# Antibody variants against Tol-pal system protein YbgF

The target is Tol-pal system protein YbgF from Hyphomicrobiales.

Target sequence, possibly a single domain: MATLPPGGGPKDQYDLGYGYVLRKDYPLAEQTFRDFLRRYPGDRLALDAQYWLGESLFLQKNFREAADAFLVLTQKAGTNPKGADAFLRLGQSLAALNQKDMACASFAQVGARYPRASVNVKQAVEREQKRVHCL

Starting antibody Fv, with heavy and light chains each numbered sequentially: VH: EVQLVESGGGLVQPGGSLKLSCAASGFTSTDDTINWVRQAPGKGLEWVARIDMDIFNYDTYYADSVKDRFTISRDDSKNTAYLQMNNLKTEDTAVYYCAREAFLNPYQFEYWGQGTLVTVSS VL: QTVVTQEPSLTVSPGGTVTLTCGSSTGAVTEDNFPNWVQQKPGQAPRGLIGSTDKKFSGTPARFSGSLLGGKAALTLSGVQPEDEAEYYCLLYYDMIGVFGGGTKLTVL

Predicted complex (target, then binder):
């Protein structure tokens, strides 16, 4: 018995948003991922969509909304590796908002909660900690 | 609209215990810094306790008058903070308010609840 | 033992200007104490007005302003209205510990 093909659902919406990221149309990427998260909050791609929402806002230099988006991701990621990337980007967004203490606290969470984070993420955290003068 | 609603107050004898709750709704972020503030009848405000957000490992701070008797905690999945009050004394009689510092506005007591009354009397 | 000191009471005429002050027993009040001003009317919950010295919260009337003045935090009301009659509390932070002043009862006559 043949199964019905997937409709224009969460994956199609996600692929549309990611397509906008690749073309550097960050305002459209942002809108597309907000729409995804509103329509499909429990989907398996929701964490990835939340990440790209934050990244699209960050690349627009909208650091206040980027911080909000990455904070949500840190709260939802659990053990998902995107949590490490989220704490790094949250810290960078907070630093851009001149919130040094919060930025440093966010960077520290990568090492504390994600000891198996990639070398690239860990090295980026160390560079950011030096750049913002975390003690 | 944002709201903070305290509950769990009541009458208790000295030496007893109560657990207060502060439920938040309408906030865009669920991870703000939460404070408890109390006001004894006819008196001023007294800061009681603070619990930091997740990125500060939920660190807690207490006024000397309640240290070792009160425990502040939070459950972000329920958007709720708690104040466990043990070994209550008559001087703990007060209206207890929760106050929330908005994300990115630390140390700013923008949002207040309506309060819940705790009466400690024999 | 840190004490935060406010005038116990002040009186101002409608339309007048009044400044409430908030001093610290530890020395001059600075931005690092994150001064907050809180209004409370009889029988009501407290309402935040200003945080971090001069940052007005949403809904704080324009006639309220905050500053540092002579080593103290200050709340200035310009063009006082009858509904401004209330108790006003100052909150100062010392690291992570908050300390309220005793409050100023503002009477509008």
């Amino acid at each position: 018995m043949a199964t019905l093909p997937p409709g224009g659902g969460p994956k199609d919406q996600y692929d549309l948003g990611y397509g906008y990221v690749l073309r550097k149309d960050y305002p459209l990427a942002e809108q597309t991922f907000r729409d995804f998260l509103r329509r499909y909050p429990g989907d398996r791609l929701a964490l990835d969509a939340q990440y790209w929402l934050g990244e699209s806002l960050f690349l627009q230099k909208n650091f206040r909304e980027a911080a909000d988006a990455f904070l949500v991701l840190t709260q939802k990621a659990g053990t998902n590796p995107k949590g490490a990337d989220a704490f790094l980007r949250l810290g960078q967004s907070l630093a851009a908002l001149n919130q040094k203490d919060m930025a440093c606290a966010s960077f520290a969470q990568v090492g504390a909660r994600y000891p198996r984070a990639s070398v690239n993420v860990k090295q980026a955290v160390e560079r950011e900690q030096k750049r913002v003068h975390c003690l | 609209e944002v709201q903070l609603v305290e509950s769990g107050g009541g009458l208790v004898q000295p030496g007893g215990s109560l657990k207060l709750s502060c439920a938040a709704s309408g906030f865009t972020s669920t991870d703000d810094t939460i404070n408890w503030v109390r006001q004894a009848p006819g008196k001023g405000l007294e800061w009681v306790a603070r619990i930091d957000m997740d990125i500060f490992n939920y660190d807690t701070y207490y006024a000397d008058s309640v240290k070792d008797r009160f425990t502040i905690s939070r459950d972000d999945s329920k958007n709720t903070a708690y104040l466990q009050m043990n070994n209550l004394k008559t001087e703990d009689t007060a209206v207890y308010y929760c106050a929330r510092e908005a994300f990115l506005n630390p140390y700013q007591f923008e949002y207040w609840g309506q309060g819940t009354l705790v009466t400690v009397s024999s | 033992q840190t004490v935060v000191t406010q005038e116990p009471s002040l009186t101002v005429s409608p339309g007048g200007t009044v400044t409430l002050t908030c001093g610290s027993s530890t020395g001059a009040v600075t931005e690092d104490n994150f001064p907050n001003w809180v209004q409370q009317k009889p029988g009501q919950a407290p309402r935040g007005l200003i945080g971090s010295t001069d940052k007005k919260f949403s809904g704080t009337p324009a006639r309220f302003s905050g500053s540092l003045l002579g080593g103290k935090a200050a709340l200035t009301l310009s063009g006082v209205q009858p509904e401004d009659e209330a108790e006003y509390y100052c909150l100062l932070y010392y690291d992570m510990i908050g300390v309220f002043g005793g409050g100023t009862k503002l009477t509008v006559l």

Every complex here is a model, and every binding outcome is predicted from those models rather than measured.

## Trial 1

What happens on mutating heavy isoleucine 55 to histidine and heavy asparagine 57 to leucine, both in CDR-H2?

Result: The pair scores below the starting design. Originally, heavy Ile55 rests against target Phe87, Met102, Ala105 and Ser106, and both positions hydrogen-bond to target Gln109. The variant cannot be placed reliably, and neither mutation can be blamed separately.

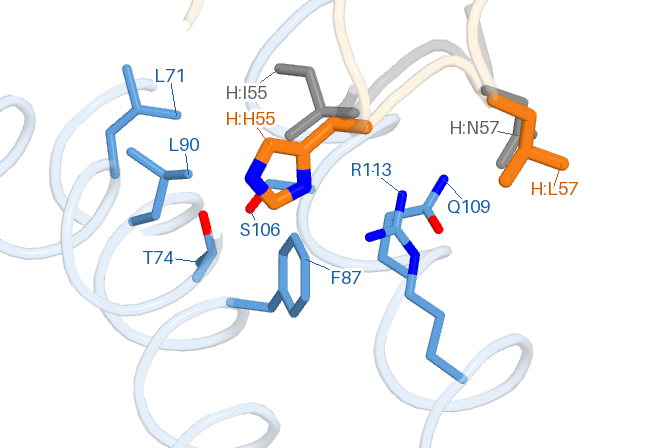
Heavy isoleucine 55 to histidine and asparagine 57 to leucine, overlaid on the earlier pose, with old side chains gray, new ones orange and target residues, including Phe87 and Gln109, blue. The close-ups each come from a single predicted structure, whose polar contacts are dashed; the text counts only contacts that most of the models share.

## Trial 2

How does light methionine 96 to glycine, in CDR-L3, fare?

Result: It comes out ahead in the prediction and becomes the current lead. Neither residue touches the target consistently, so the contacts do not explain the gain.

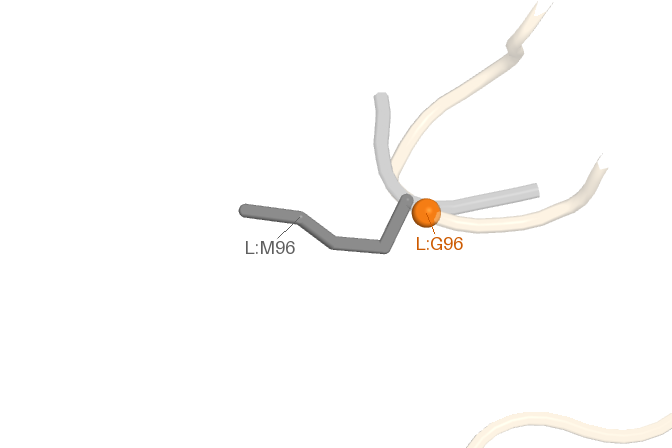
Light methionine 96 to glycine, with no target residue near enough to draw.

## Trial 3

What does heavy leucine 104 to phenylalanine do in CDR-H3?

Result: The variant is expected to be a much weaker binder. Heavy Leu104 lies against target Arg64 and Leu97, with a backbone hydrogen bond to target Gln99. Phenylalanine yields no dependable pose, perhaps because a rigid ring fits this partly polar spot poorly.

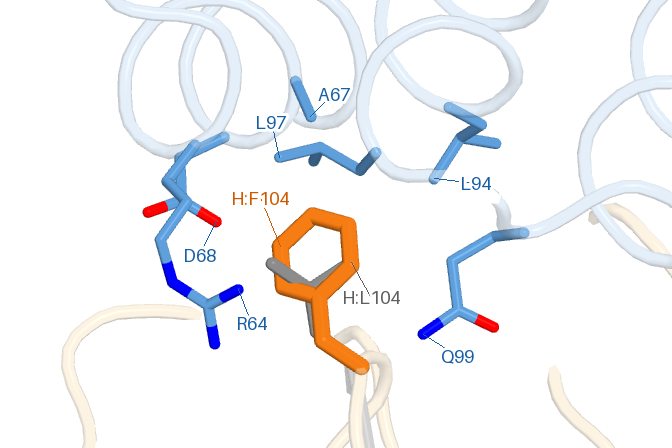
Heavy leucine 104 to phenylalanine, overlaid on the earlier pose beside target Arg64, Leu97 and Gln99.

## Trial 4

What about light phenylalanine 34 to histidine, in CDR-L1?

Result: It scores about level with the current lead and is not kept. Neither ring makes a lasting target contact, although heavy Phe56 picks up one with target Asp101.

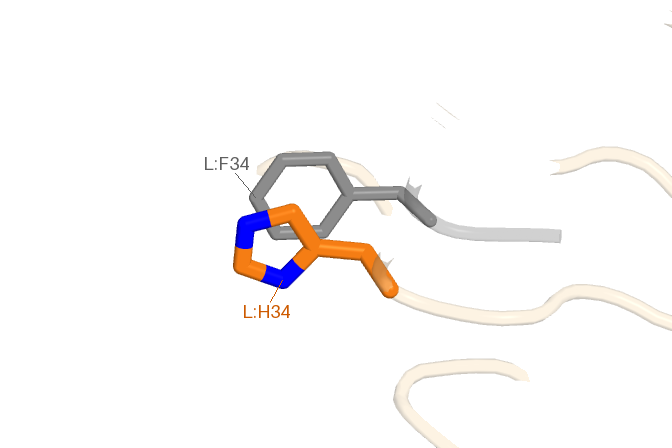
Light phenylalanine 34 to histidine, with no target residue in range.

## Trial 5

How does CDR-H3 respond to mutating heavy phenylalanine 103 to leucine?

Result: The mutation is predicted to be very harmful. Heavy Phe103 covers a hydrophobic patch formed by target Ala67, Leu71 and Met102. Leucine leaves the binding pose uncertain, suggesting that being hydrophobic is not enough here.

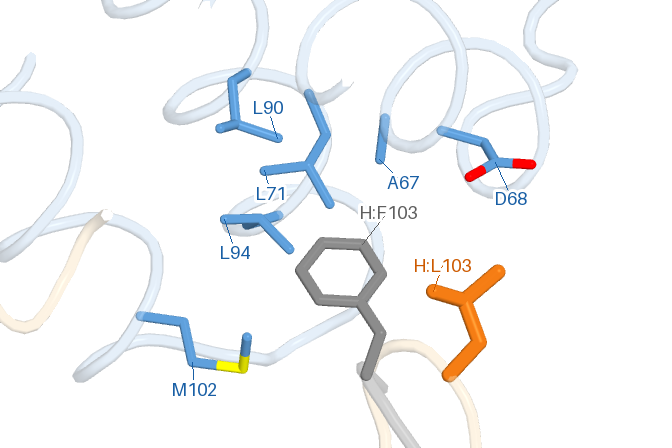
Heavy phenylalanine 103 to leucine, near target Ala67, Leu71 and Met102.

## Trial 6

What comes of pairing heavy tyrosine 107 to lysine, in CDR-H3, with light phenylalanine 34 to histidine?

Result: The pair scores above the current lead, and both mutations are carried forward. Neither position steadily contacts the target before or after. Elsewhere, heavy Phe56 meets target Asp101, while heavy Asp31 leaves target Leu71. Since the histidine alone changes little, the gain probably comes from the lysine or the combination, though the contacts do not show how.

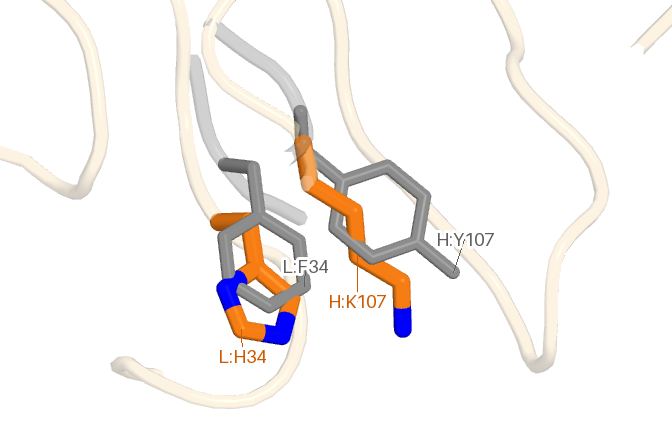
Heavy tyrosine 107 to lysine and light phenylalanine 34 to histidine, with no target residue close enough to show.

## Trial 7

What is the effect of heavy isoleucine 55 to valine?

Result: It comes out far behind in the prediction. Heavy Ile55 sits against target Phe87, Met102 and Ala105, with a backbone hydrogen bond to target Gln109. Valine has only a backbone hydrogen bond to target Arg64, and heavy Leu104 loses target Leu97. Isoleucine's extra carbon may help seat the loop on this hydrophobic surface.

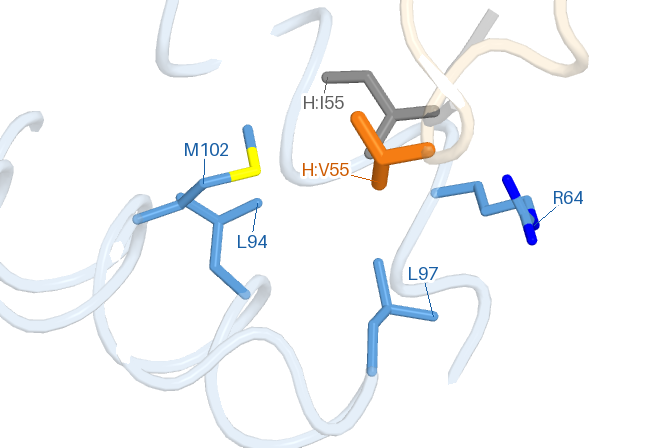
Heavy isoleucine 55 to valine, with the old binder overlaid on the new pose near target Arg64 and Met102.

## Trial 8

How does heavy aspartate 54 to tyrosine, in CDR-H2, compare?

Result: It is predicted to be harmless but no real help, and is not kept. Heavy Asp54 forms a salt bridge and a backbone hydrogen bond with target Arg113. Tyrosine hydrogen-bonds to that arginine and lies against it and target Thr74, Gln75 and Phe87. Heavy Asn57 also gains a hydrogen bond to the arginine, while heavy Phe56 loses target Asp101. The added packing plausibly offsets the lost charge pair.

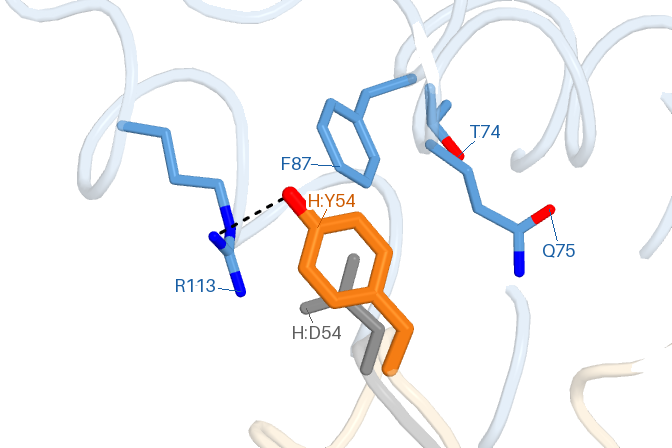
Heavy aspartate 54 to tyrosine, among target Thr74, Gln75, Phe87 and Arg113.

## Trial 9

What follows from mutating heavy phenylalanine 103 to alanine?

Result: A weaker binder is expected. The ring contacts target Ala67, Leu71, Leu94 and Met102, whereas alanine only grazes Leu71 and Met102. Heavy Met53 now reaches target Leu71, and heavy Leu104 trades target Leu97 for Ala67 and a backbone hydrogen bond to Arg64. These adjustments may explain why alanine costs less than leucine.

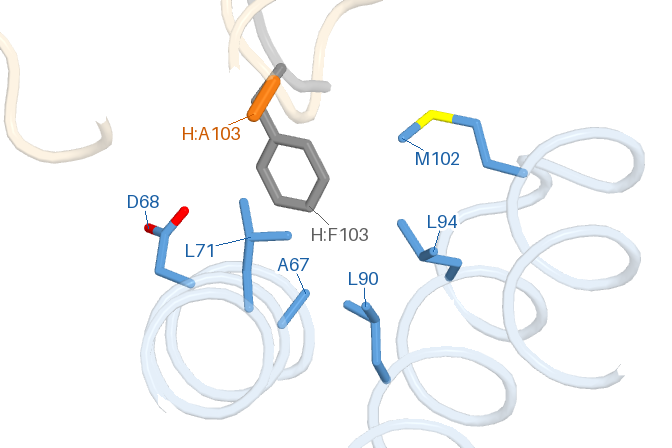
Heavy phenylalanine 103 to alanine, facing target Ala67, Leu71, Leu94 and Met102.

## Trial 10

Where does heavy asparagine 57 to histidine rank?

Result: It scores far below the current lead. Heavy Asn57 hydrogen-bonds to target Gln109, while the histidine variant has no trustworthy placement. The ring may be too bulky for this position.

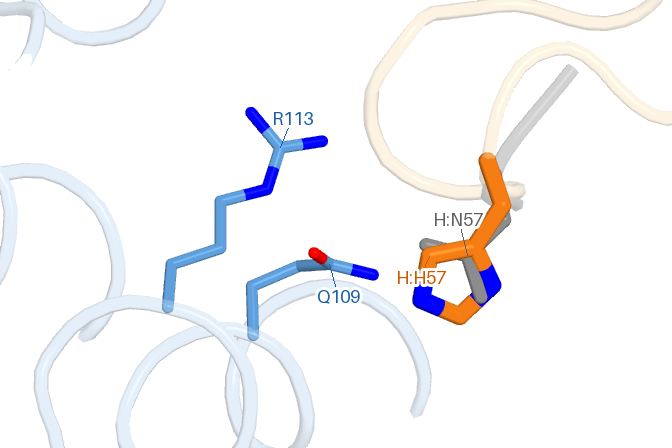
Heavy asparagine 57 to histidine, beside target Gln109 and Arg113.

## Trial 11

What does heavy asparagine 57 to glutamine do?

Result: The prediction puts it far behind. Both amides hydrogen-bond to target Gln109, so the contacts leave the drop unexplained. The loop may favor the shorter side chain.

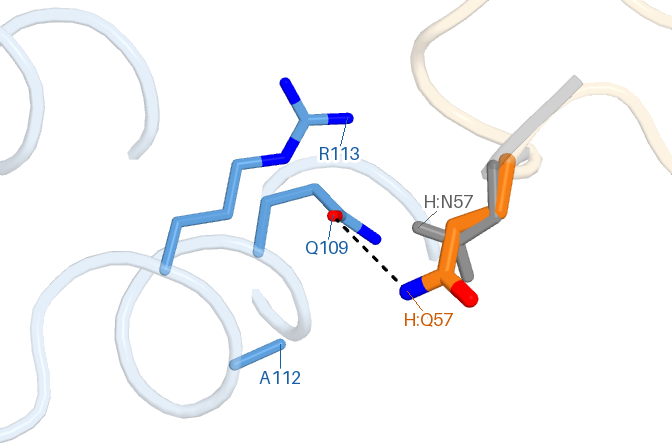
Heavy asparagine 57 to glutamine, near target Gln109, Ala112 and Arg113.

## Trial 12

How does heavy phenylalanine 103 to aspartate fare?

Result: Much weaker binding is expected. The ring's partners, target Ala67, Leu71, Leu94 and Met102, are all nonpolar. No reliable pose emerges with aspartate, whose charge would probably be costly to bury among them.

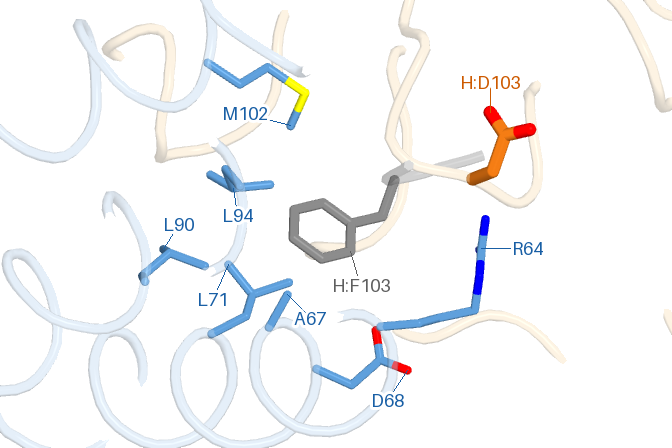
Heavy phenylalanine 103 to aspartate, overlaid on the earlier pose near target Ala67, Leu71 and Met102.

## Trial 13

What about heavy serine 29 to glycine, in CDR-H1?

Result: It is predicted to be harmful. Serine just brushes target Leu71, and glycine just brushes target Gln75. Heavy Ile55 also loses target Ala105. These small differences explain little, though glycine may loosen the loop.

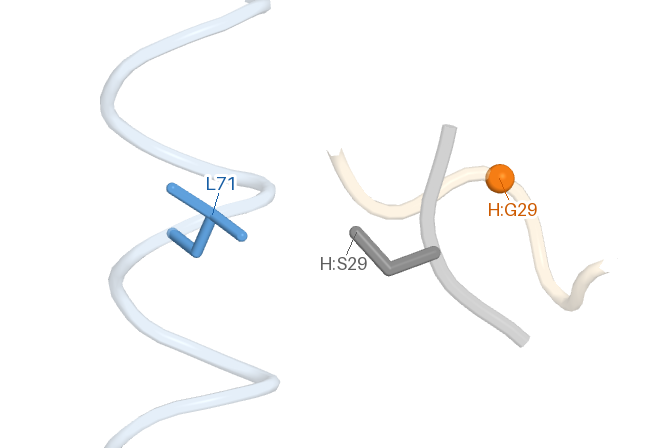
Heavy serine 29 to glycine, beside target Leu71.

## Trial 14

What happens on mutating heavy leucine 104 to arginine?

Result: It comes out far ahead in the prediction and becomes the current lead. Arginine gives up leucine's contacts with target Leu97 and Gln99, stays against target Arg64 and adds a backbone hydrogen bond to it. It also forms salt bridges with target Glu65 and Asp68. A long, flexible, positive side chain suits this acidic pair, which probably drives the gain.

The pose shifts as well. Heavy Asp31 and Met53 gain contact with target Leu71, and heavy Asp31 hydrogen-bonds to target Gln75. Heavy Met53 and Ile55 leave target Met102, and heavy Asp54 loses its salt bridge to target Arg113.

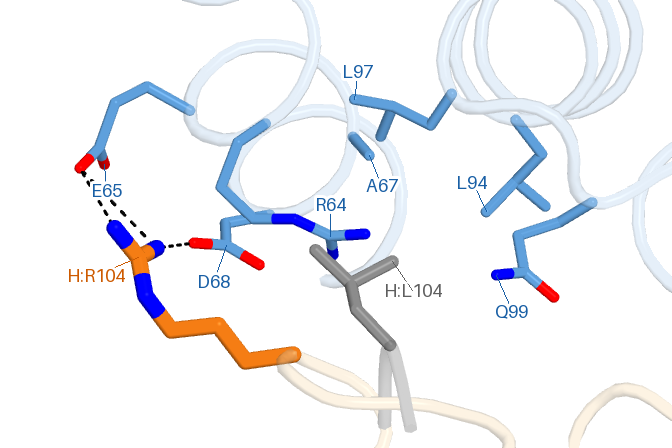
Heavy leucine 104 to arginine, with target Arg64, Glu65, Asp68 and Leu97.

## Trial 15

What is the effect of heavy phenylalanine 56 to tyrosine, in CDR-H2?

Result: The variant scores far below the current lead. Heavy Phe56 nestles against target Met102, Ala105 and Ser106. With tyrosine the pose is uncertain; its added hydroxyl may lack room or a hydrogen-bonding partner.

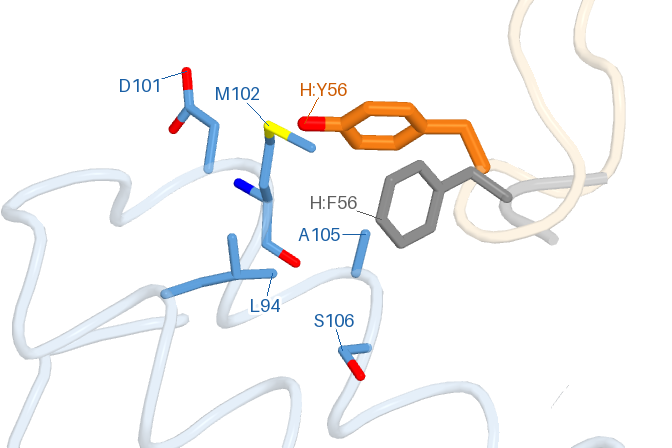
Heavy phenylalanine 56 to tyrosine, near target Met102, Ala105 and Ser106.

## Trial 16

How does heavy aspartate 31 to asparagine, in CDR-H1, compare?

Result: Predicted binding is essentially unchanged, and the current lead stays. Both residues touch target Leu71 and hydrogen-bond to target Gln75, so the charge seems dispensable. Light Glu31 gains a backbone hydrogen bond to target Asn98, without evident benefit.

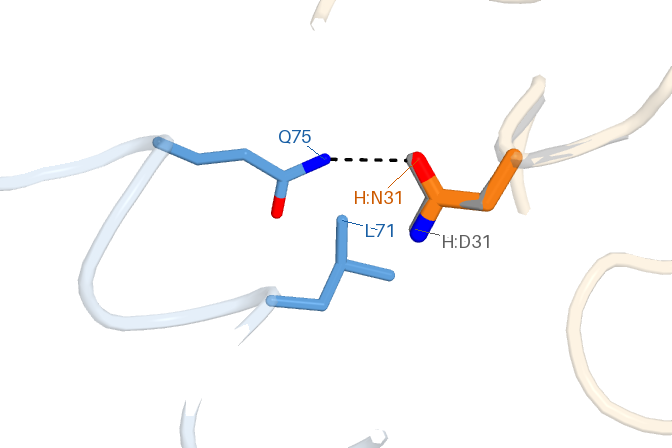
Heavy aspartate 31 to asparagine, beside target Leu71 and Gln75.

## Trial 17

What does heavy aspartate 52 to leucine do in CDR-H2?

Result: It is predicted to be helpful and is kept. Aspartate has no consistent target contact, and leucine only skims target Ala105. However, heavy Phe56 now reaches target Leu90 and Leu94, while heavy Asn57 loses its hydrogen bonds to target Gln109 and Arg113. The benefit may therefore be indirect, through better seating of the nearby ring.

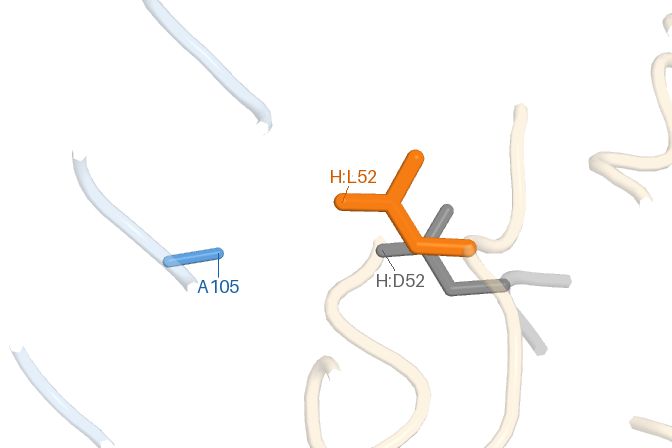
Heavy aspartate 52 to leucine, next to target Ala105.

## Which design ranks highest overall?

The design from trial 17 does, and it is expected to be a much stronger binder than the start. Its light chain carries methionine 96 to glycine and phenylalanine 34 to histidine. Its heavy chain carries tyrosine 107 to lysine, leucine 104 to arginine and aspartate 52 to leucine.

Final sequence: VH: EVQLVESGGGLVQPGGSLKLSCAASGFTSTDDTINWVRQAPGKGLEWVARILMDIFNYDTYYADSVKDRFTISRDDSKNTAYLQMNNLKTEDTAVYYCAREAFRNPKQFEYWGQGTLVTVSS VL: QTVVTQEPSLTVSPGGTVTLTCGSSTGAVTEDNHPNWVQQKPGQAPRGLIGSTDKKFSGTPARFSGSLLGGKAALTLSGVQPEDEAEYYCLLYYDGIGVFGGGTKLTVL

Its interface is modeled with confidence, and both trial 6 residues now reach the target. Heavy Lys107 forms a salt bridge with target Asp101 and a hydrogen bond to target Gln99, while light His34 hydrogen-bonds to the backbone of target Asn98.

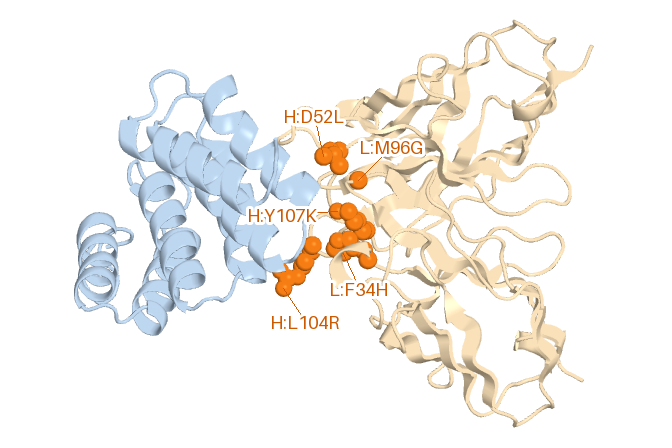
The whole final complex, with the target pale blue, the binder pale orange and side chains that differ from the start as orange spheres.

## What does this target want from a binder?

The predictions favor a hydrophobic center set against the target's helices. Heavy Phe103 covers target Ala67, Leu71 and Leu94, heavy Ile55 meets target Leu71 and Phe87, and heavy Phe56 lies against target Leu90, Leu94 and Met102. Leucine is preferred to aspartate at nearby heavy position 52.

Around that center they favor complementary charges, above all heavy Arg104 facing target Glu65 and Asp68. The final model also pairs heavy Arg50 and Lys107 with target Asp101, and light Asp95 with target Lys100, though none of these is tested alone. Heavy positions 31 and 54 tolerate the neutral, hydrogen-bonding replacements tried.

The predictions argue against phenylalanine at heavy 104, glycine at heavy 29, larger residues in place of heavy Asn57, and a small or acidic residue at heavy 103. Even conservative mutations in the center, such as valine at heavy 55, tyrosine at heavy 56 or leucine at heavy 103, carry a large predicted cost.